Minibinder design against a Streptosporangiaceae histidine kinase/HSP90-like ATPase domain-containing protein

Target sequence: MTATGDRRWPITSDLAGLRERIQLSATRAGLSGERLDNLLIAANEAAINVLEHGGGSGTVSIWQDDSFLTVDVTDSVGSLKPQDAVRGRPERGASRGFGLWLMSQLCDQLNIHQGPDGSRVRLRMRLHPSGS

Starting binder: NSEEDKYSLEDARALKELLERMLEVPSLRPERRESLEKALKKVEEALEAGDPRVGEVFEEIIKEGTPDVVEIIREFMEALSQ

Modelled complex:
Amino acid sequence: MTATGDRRWPITSDLAGLRERIQLSATRAGLSGERLDNLLIAANEAAINVLEHGGGSGTVSIWQDDSFLTVDVTDSVGSLKPQDAVRGRPERGASRGFGLWLMSQLCDQLNIHQGPDGSRVRLRMRLHPSGS
Amino acid sequence: NSEEDKYSLEDARALKELLERMLEVPSLRPERRESLEKALKKVEEALEAGDPRVGEVFEEIIKEGTPDVVEIIREFMEALSQ
Repeated sequence: MTATGDRRWPITSDLAGLRERIQLSATRAGLSGERLDNLLIAANEAAINVLEHGGGSGTVSIWQDDSFLTVDVTDSVGSLKPQDAVRGRPERGASRGFGLWLMSQLCDQLNIHQGPDGSRVRLRMRLHPSGS
Repeated sequence: NSEEDKYSLEDARALKELLERMLEVPSLRPERRESLEKALKKVEEALEAGDPRVGEVFEEIIKEGTPDVVEIIREFMEALSQ
């Protein structure tokens, strides 16, 4: 996103700012209550994974279509593989391994794409039909 | 696992981490935040005491939490037990 219609921004240690931007877009899309909380927790976890495990830099973008609100979180090093999104068990004693599991529990969909420019975590929340 | 309790102190440590991760988001609705904080406090007290009865702590959390928090914790603990 460009500066005037910013739906894409860099990941920094300002996680409060990230959550505020996501909350604004999600609320406009009709998300509220429990589902809004869930998305914010999931997105926060995805951003922390970039900061701690994904090379320390990346981007977040948010967009919607008729069916879904989508948050994309990317790193620049390709730290995640698509199979990491396969919902598995948290391992005993592996506390850092819970992040992707948590995202998968809180969001309607979790997908990972790995490409030449890095890896992308895609979080999707199904939108309620509006009747229009 | 030599007792009826199928959960260990390692499972309690994992649950503590899960709860701490969710609580990193300070803008959560007050009811959810309070429910998570109560659960975290119970887990922390059990870990500090070295209490091997993690299953009893888990049952207390399930009984007292809000439905949304209980569902996540239940799914997590079930996943650990498999």

All structures and binding effects described here are computed predictions, not experimental measurements.

1. A14L+L28Y+R32I is expected to reduce affinity sharply relative to the starting binder, the first running best. In the binder's second helix, Arg32 lies against target Asp37 and hydrogen bonds to Asn38, whereas Ile32 finds no lasting partner. In the preceding loop, Tyr28 trades leucine's packing on target Asp37 and Ile41 for hydrogen bonds with Gln23 and Asp37, while Leu14 only grazes the target. Binder Met22 also leaves Ile41, so poorer cover of this hydrophobic residue may contribute.

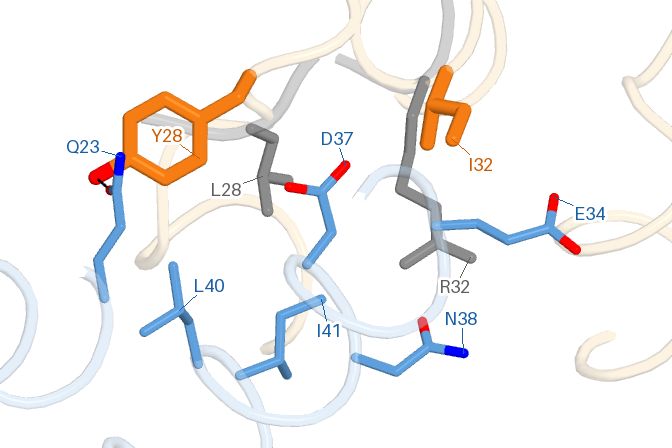
L28Y and R32I near target Gln23, Asp37, Asn38 and Ile41, with old side chains in gray, new ones in orange and target residues in blue. Each close-up shows one of several predicted models, with close polar atoms joined by dashes; only those that persist from model to model count as bonds in the text.

2. L18F+M22S+F76W ranks far lower than the running best, and the mutant has no reliable predicted placement. The edits remove the hydrophobic contacts of binder Leu18 and Met22, in the first helix, with target Leu102, and of Met22 with Ile41. They also enlarge Phe76, which meets target Pro90, Phe98 and Trp101 from the fourth helix. Either crowding or lost packing could be responsible.

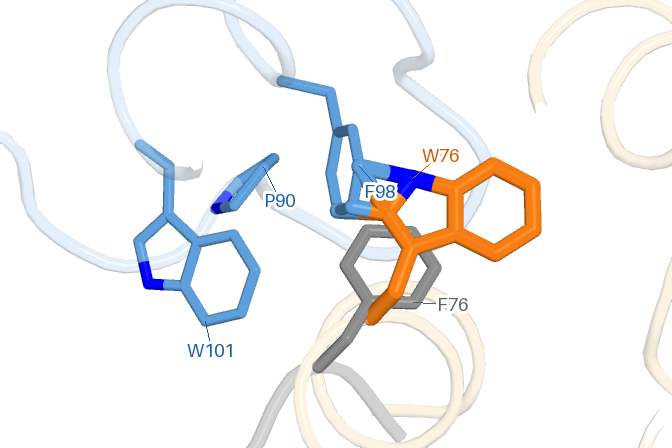
F76W beside target Pro90, Phe98 and Trp101.

3. L80E comes out far behind in the prediction. Leu80, late in the binder's fourth helix, rests on Pro90 and Arg92 in a target loop. Glutamate forms salt bridges with target Arg89 and Arg92, but Pro90 loses its packing with binder positions 76, 79 and 80. Exposed charge pairs are apparently a poor exchange for nonpolar contact with the proline ring.

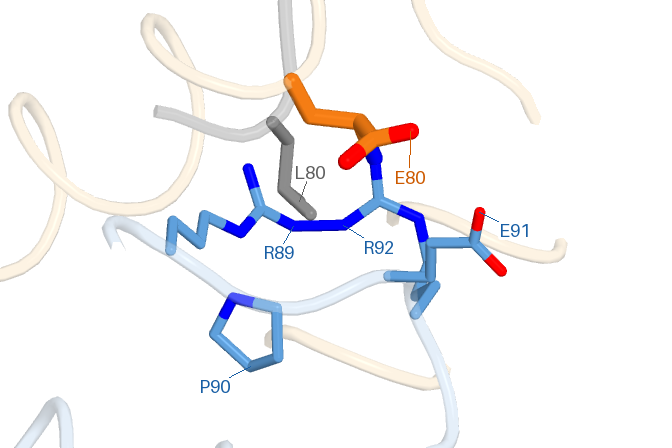
L80E with target Arg89, Pro90 and Arg92.

4. L18E+S27F+S81Q is strongly disfavored by the calculation, which cannot place the binder with confidence. Binder Ser27 and Ser81 only skim the target, while Leu18 sits against target Leu102. The cost of burying a carboxylate there is a plausible cause, although the edits are not separated.

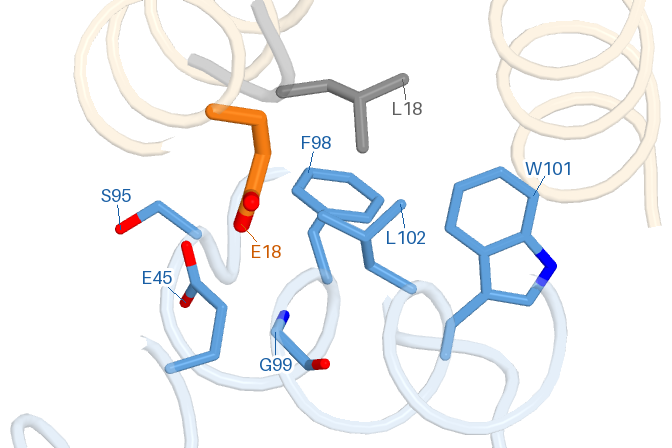
L18E among target Glu45, Phe98, Trp101 and Leu102.

5. E17L+R21Y+V25Q ranks much lower. Binder Leu17 keeps the contact with target Phe98 and adds Gly93. Tyr21 replaces a salt bridge to target Glu45 with a hydrogen bond and leans toward Phe98 and Leu102. In the binder loop, Val25 nestles among target Arg19, Leu40, Ile41 and Asn44, of which the polar Gln25 retains only Ile41. Binder Leu18 also leaves Leu102 and Met22 leaves Ile41, suggesting a poorer fit overall.

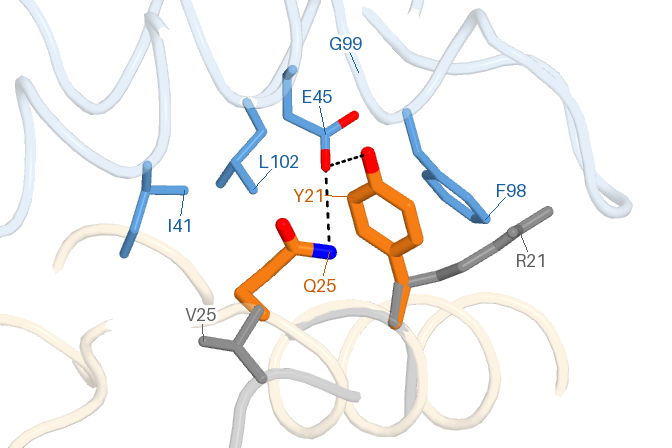
R21Y and V25Q near target Ile41, Glu45, Phe98 and Leu102, with the old binder laid onto the new pose.

6. F76Y ranks level with the running best and is not kept. The binder's ring still meets target Pro90, Phe98 and Trp101, so the site seems to accept a hydroxyl without rewarding it. Contacts shift elsewhere, including the loss of binder Met22's packing on target Leu102, with no evident net effect.

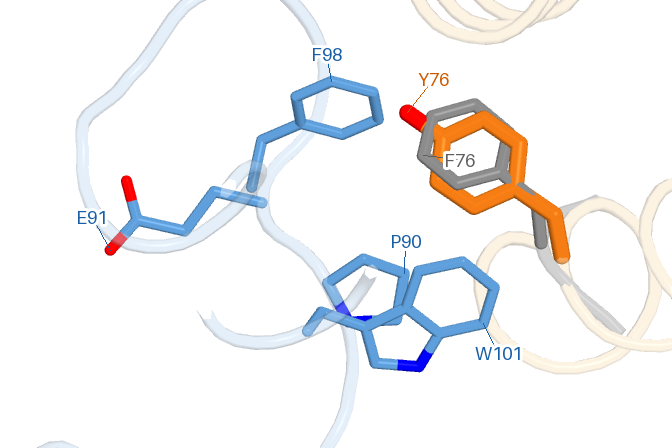
F76Y against target Pro90, Phe98 and Trp101.

7. M22N+L80F+Q82D is expected to reduce affinity greatly, and no dependable complex emerges. Binder Asn22 offers a polar amide where methionine covers target Ile41 and Leu102. Phe80 adds bulk where leucine meets target Pro90 and Arg92, and Asp82 replaces the terminal glutamine lying along Arg89. The first change looks the least suitable chemically, but its share is unknown.

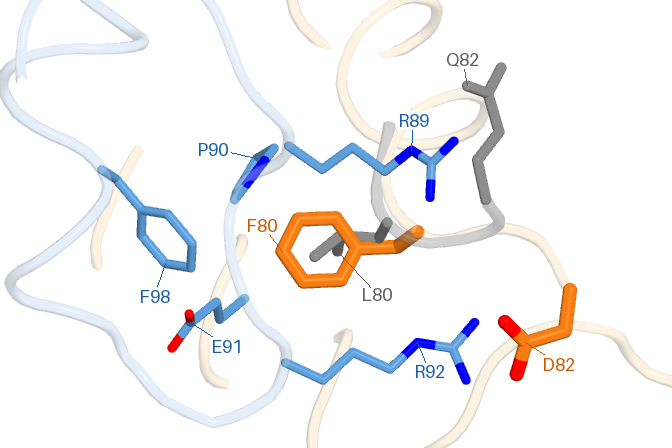
L80F and Q82D near target Arg89, Pro90 and Arg92, with the mutant laid onto the earlier design's pose.

8. A14S leaves predicted affinity about the same, and alanine stays. In the binder's first helix, serine sits more firmly against target Phe98, which alanine only brushes. Binder Leu80 also reaches Phe98 and Arg21 reaches Ile48, while Phe76 slips off Pro90. Either small residue appears to fit.

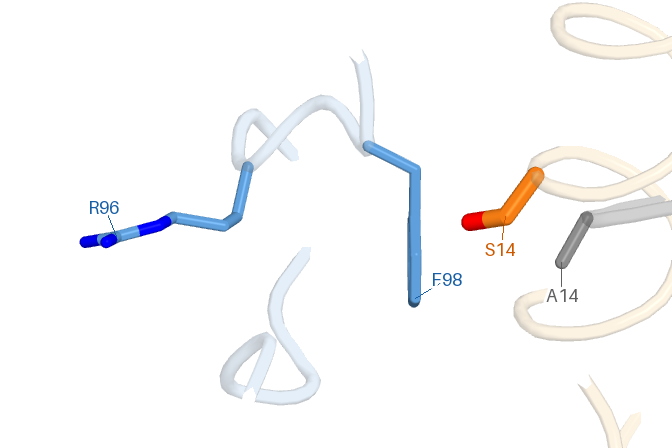
A14S beside target Arg96 and Phe98.

9. M22V falls far behind in the prediction. Methionine's long, flexible side chain spans target Ile41 and Leu102, but the short, branched valine reaches only Ile41. New polar contacts from binder Arg32 to target Glu34 and Asp37 do not compensate. Being hydrophobic seems insufficient at this position. The Leu102 contact also disappears harmlessly in mutant 6, however, so the loss of side-chain volume may matter more than that particular contact.

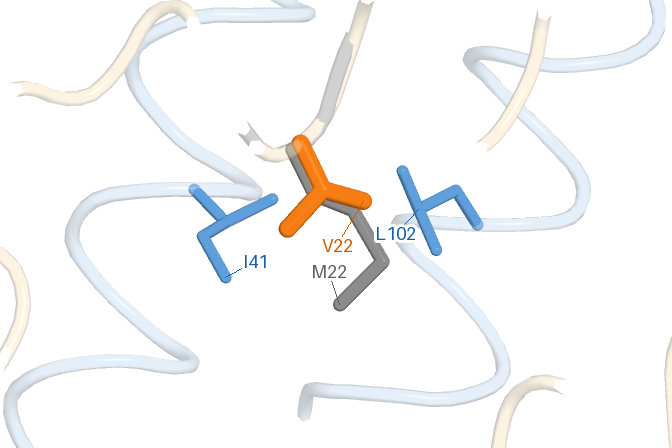
M22V with target Ile41 and Leu102.

10. R32K+A79W+Q82W is heavily disfavored by the calculation. Binder Lys32 preserves the hydrogen bond to target Asn38 but no longer lies against Asp37. Trp82 stays on target Arg89, while Trp79 exchanges alanine's contact with Pro90 for Gly88, Arg89 and Trp101. Binder Phe76 loses Pro90 too, and Leu80 loses its packing on Arg92. The bulky indoles may disturb the fit against this target loop.

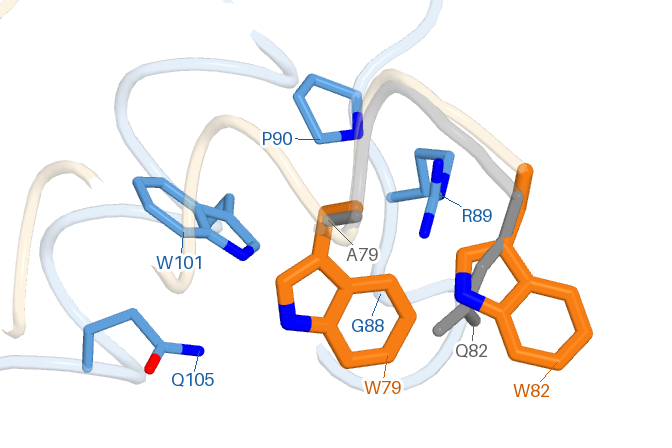
A79W and Q82W near target Gly88, Arg89, Pro90 and Trp101.

11. E24Q is expected to enhance affinity, and this mutant becomes the running best. At the end of the binder's first helix, Glu24 makes only glancing contact with target Arg19, Asn44 and Ile48. Glutamine forms a hydrogen bond with Asn44. Its amide can both donate and accept, and it removes a negative charge near target Glu45; either property could explain the gain.

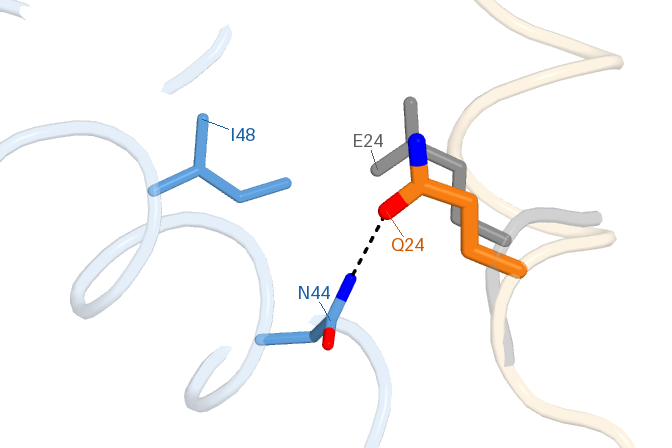
E24Q beside target Asn44 and Ile48.

12. L18I+R29V+R32Y ranks higher than the running best and takes its place, carrying E24Q along. Binder Ile18 keeps the contacts that leucine now makes with target Phe98 and Leu102, and adds Trp101. Val29 gives up the salt bridge to target Asp37 but retains the backbone hydrogen bond and the contact with Gly33. Tyr32 lies across target Glu34, Asp37 and Asn38, still hydrogen bonding to Asn38. Binder Glu75 meanwhile moves from Trp101 to Gln105. Broader packing may outweigh the lost charge pair, though no individual edit can be credited.

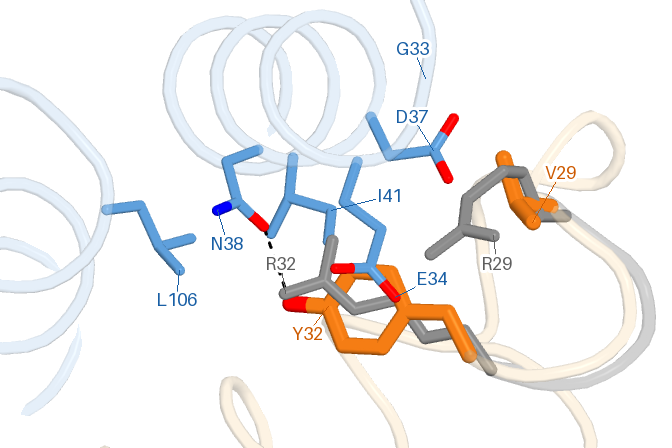
R32Y and R29V near target Gly33, Glu34, Asp37 and Asn38.

13. A79F comes out even in the prediction and is not adopted. Phenylalanine keeps the binder's contact with target Pro90 and extends to Phe98 and Trp101. There is evidently room for a ring, but the contacts do not explain why the extra packing brings no gain.

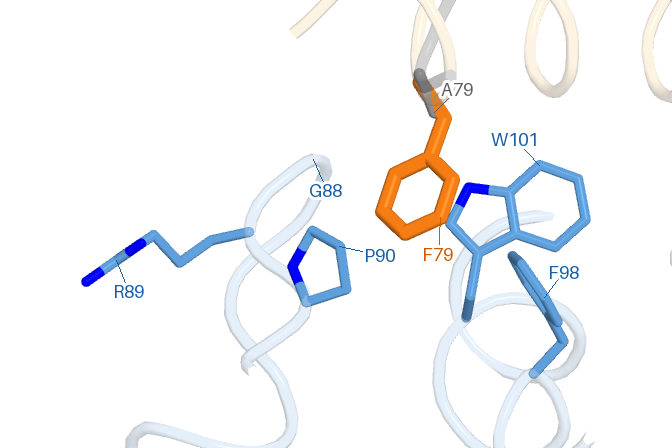
A79F among target Pro90, Phe98 and Trp101.

14. I72L is neither favored nor disfavored by the calculation, so isoleucine remains. In the binder's fourth helix, both isomers rest on target Trp101, and leucine also touches Gln105. The position seems indifferent to where this aliphatic side chain branches.

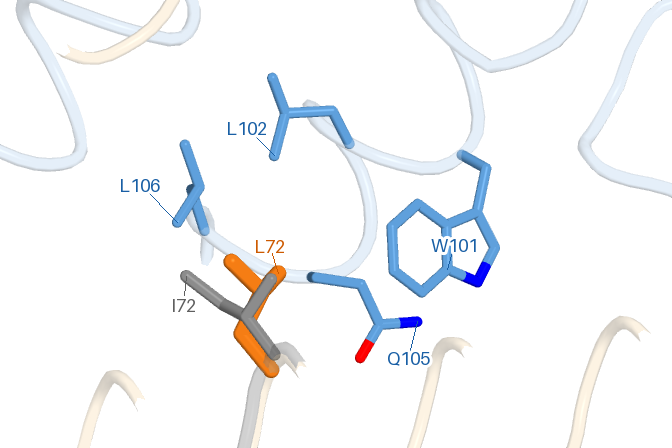
I72L beside target Trp101 and Gln105.

15. R21H+D68N+E75Q ranks about the same and is not carried forward. Binder His21 hydrogen bonds to target Glu45 but gives up arginine's salt bridge and its contact with Ile48. Asn68 removes a negative charge close to target Glu34 and hydrogen bonds to Asn38, while Gln75 stays on Gln105. Gains and losses may cancel, or each may be small.

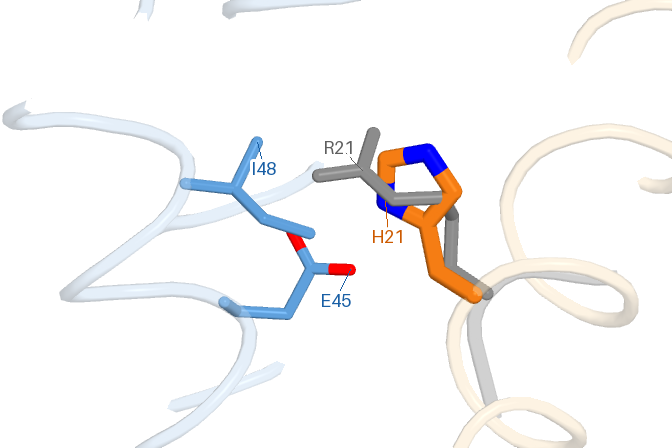
R21H with target Glu45 and Ile48.

16. M22V, now made in the updated running best, is again expected to reduce affinity sharply. This time the calculation finds no convincing binding arrangement. The edits adopted since mutant 9 apparently cannot make up for shortening the binder side chain that spans target Ile41 and Leu102.

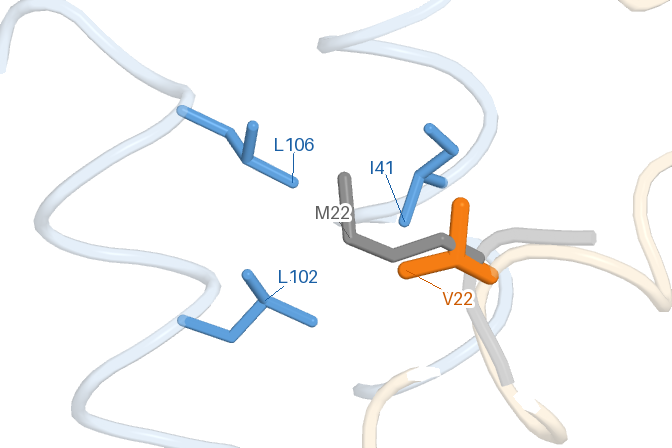
M22V near target Ile41, Leu102 and Leu106.

17. A14G+I18K+L28M ranks far lower, with the binder's placement left uncertain. Binder Lys18 brings a charge to the spot where isoleucine meets target Phe98, Trp101 and Leu102. Gly14 removes a methyl group from against Phe98 and may loosen the helix, and Met28 replaces the leucine on target Asp37 and Ile41. As in mutant 4, charge at position 18 is a likely but unproven cause.

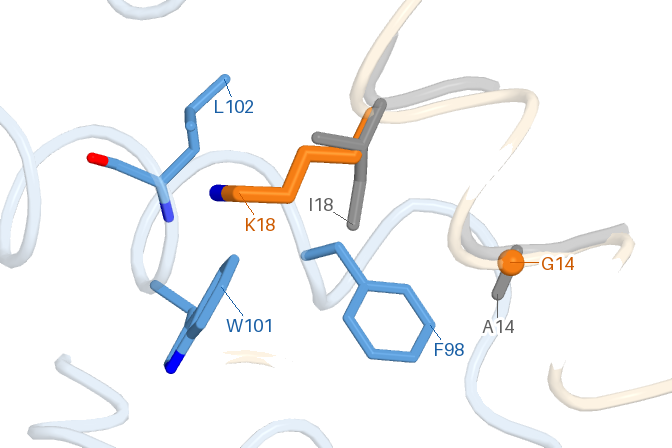
I18K and A14G near target Phe98, Trp101 and Leu102, with the mutant laid onto the earlier design's pose.

18. A12L+V29E+D68V shows no appreciable change in predicted affinity and is not kept. Binder position 12 has no stable target contact with either residue. Glu29 brings a like charge near target Asp37 yet preserves the backbone hydrogen bond and the Gly33 contact. Val68 stays on target Glu34 without aspartate's repulsion, and binder Tyr32 loses its packing on Asn38. One unfavorable charge pair may simply replace another.

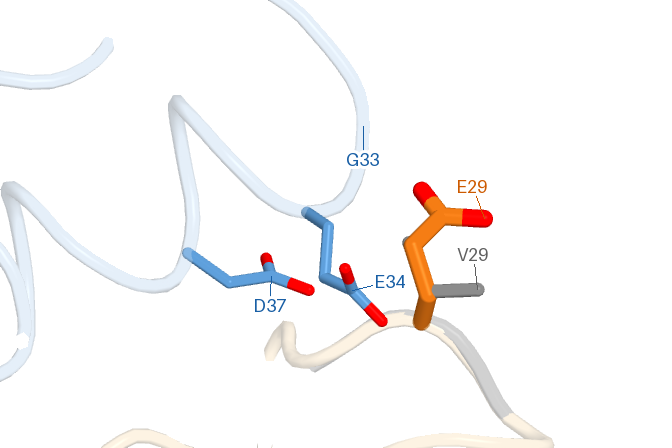
V29E beside target Gly33, Glu34 and Asp37.

The best design overall is mutant 12, which carries L18I+E24Q+R29V+R32Y, ranks higher than the start and has a confidently predicted interface.

Final binder: NSEEDKYSLEDARALKEILERMLQVPSLVPEYRESLEKALKKVEEALEAGDPRVGEVFEEIIKEGTPDVVEIIREFMEALSQ

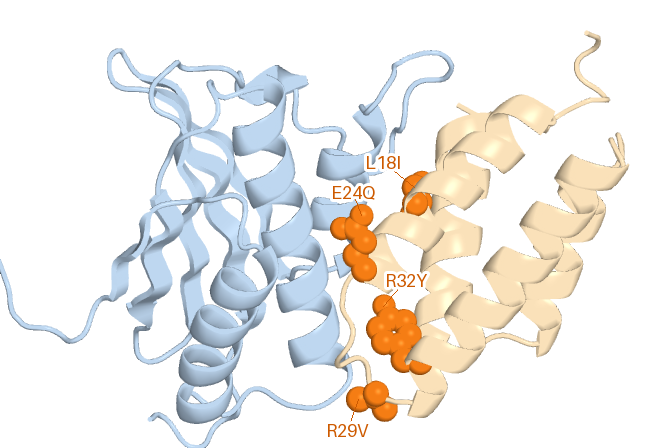
The final complex, with the target in pale blue, the binder in pale orange and side chains that differ from the start as orange spheres.

The predictions favor a binder that covers target Ile41, Phe98, Trp101 and Leu102 with well-fitted hydrophobic side chains. On the binder, that means methionine at 22, isoleucine or leucine at 18 and 72, and phenylalanine or tyrosine at 76. Leu80 against target Pro90 is preferred to a glutamate that pairs with the nearby arginines. Binder Val25 and Leu28 help enclose target Ile41 and are worth keeping, though they are changed only alongside other edits.

Around this core, the calculation favors an amide at binder position 24 for target Asn44 and, as part of a combined edit, tyrosine at 32 for Asp37 and Asn38. Binder Arg21 pairs with target Glu45, though histidine is tolerated in combination. Position 29 holds Asp37 through its backbone and accepts varied side chains, while 14 takes alanine or serine and 79 takes alanine or phenylalanine. The clearest things to avoid are shortening Met22 and trading the Pro90 packing for salt bridges. Charge at 18, polar residues at 22 or 25, and paired tryptophans at 79 and 82 are also suspect, since they appear only in strongly disfavored combinations.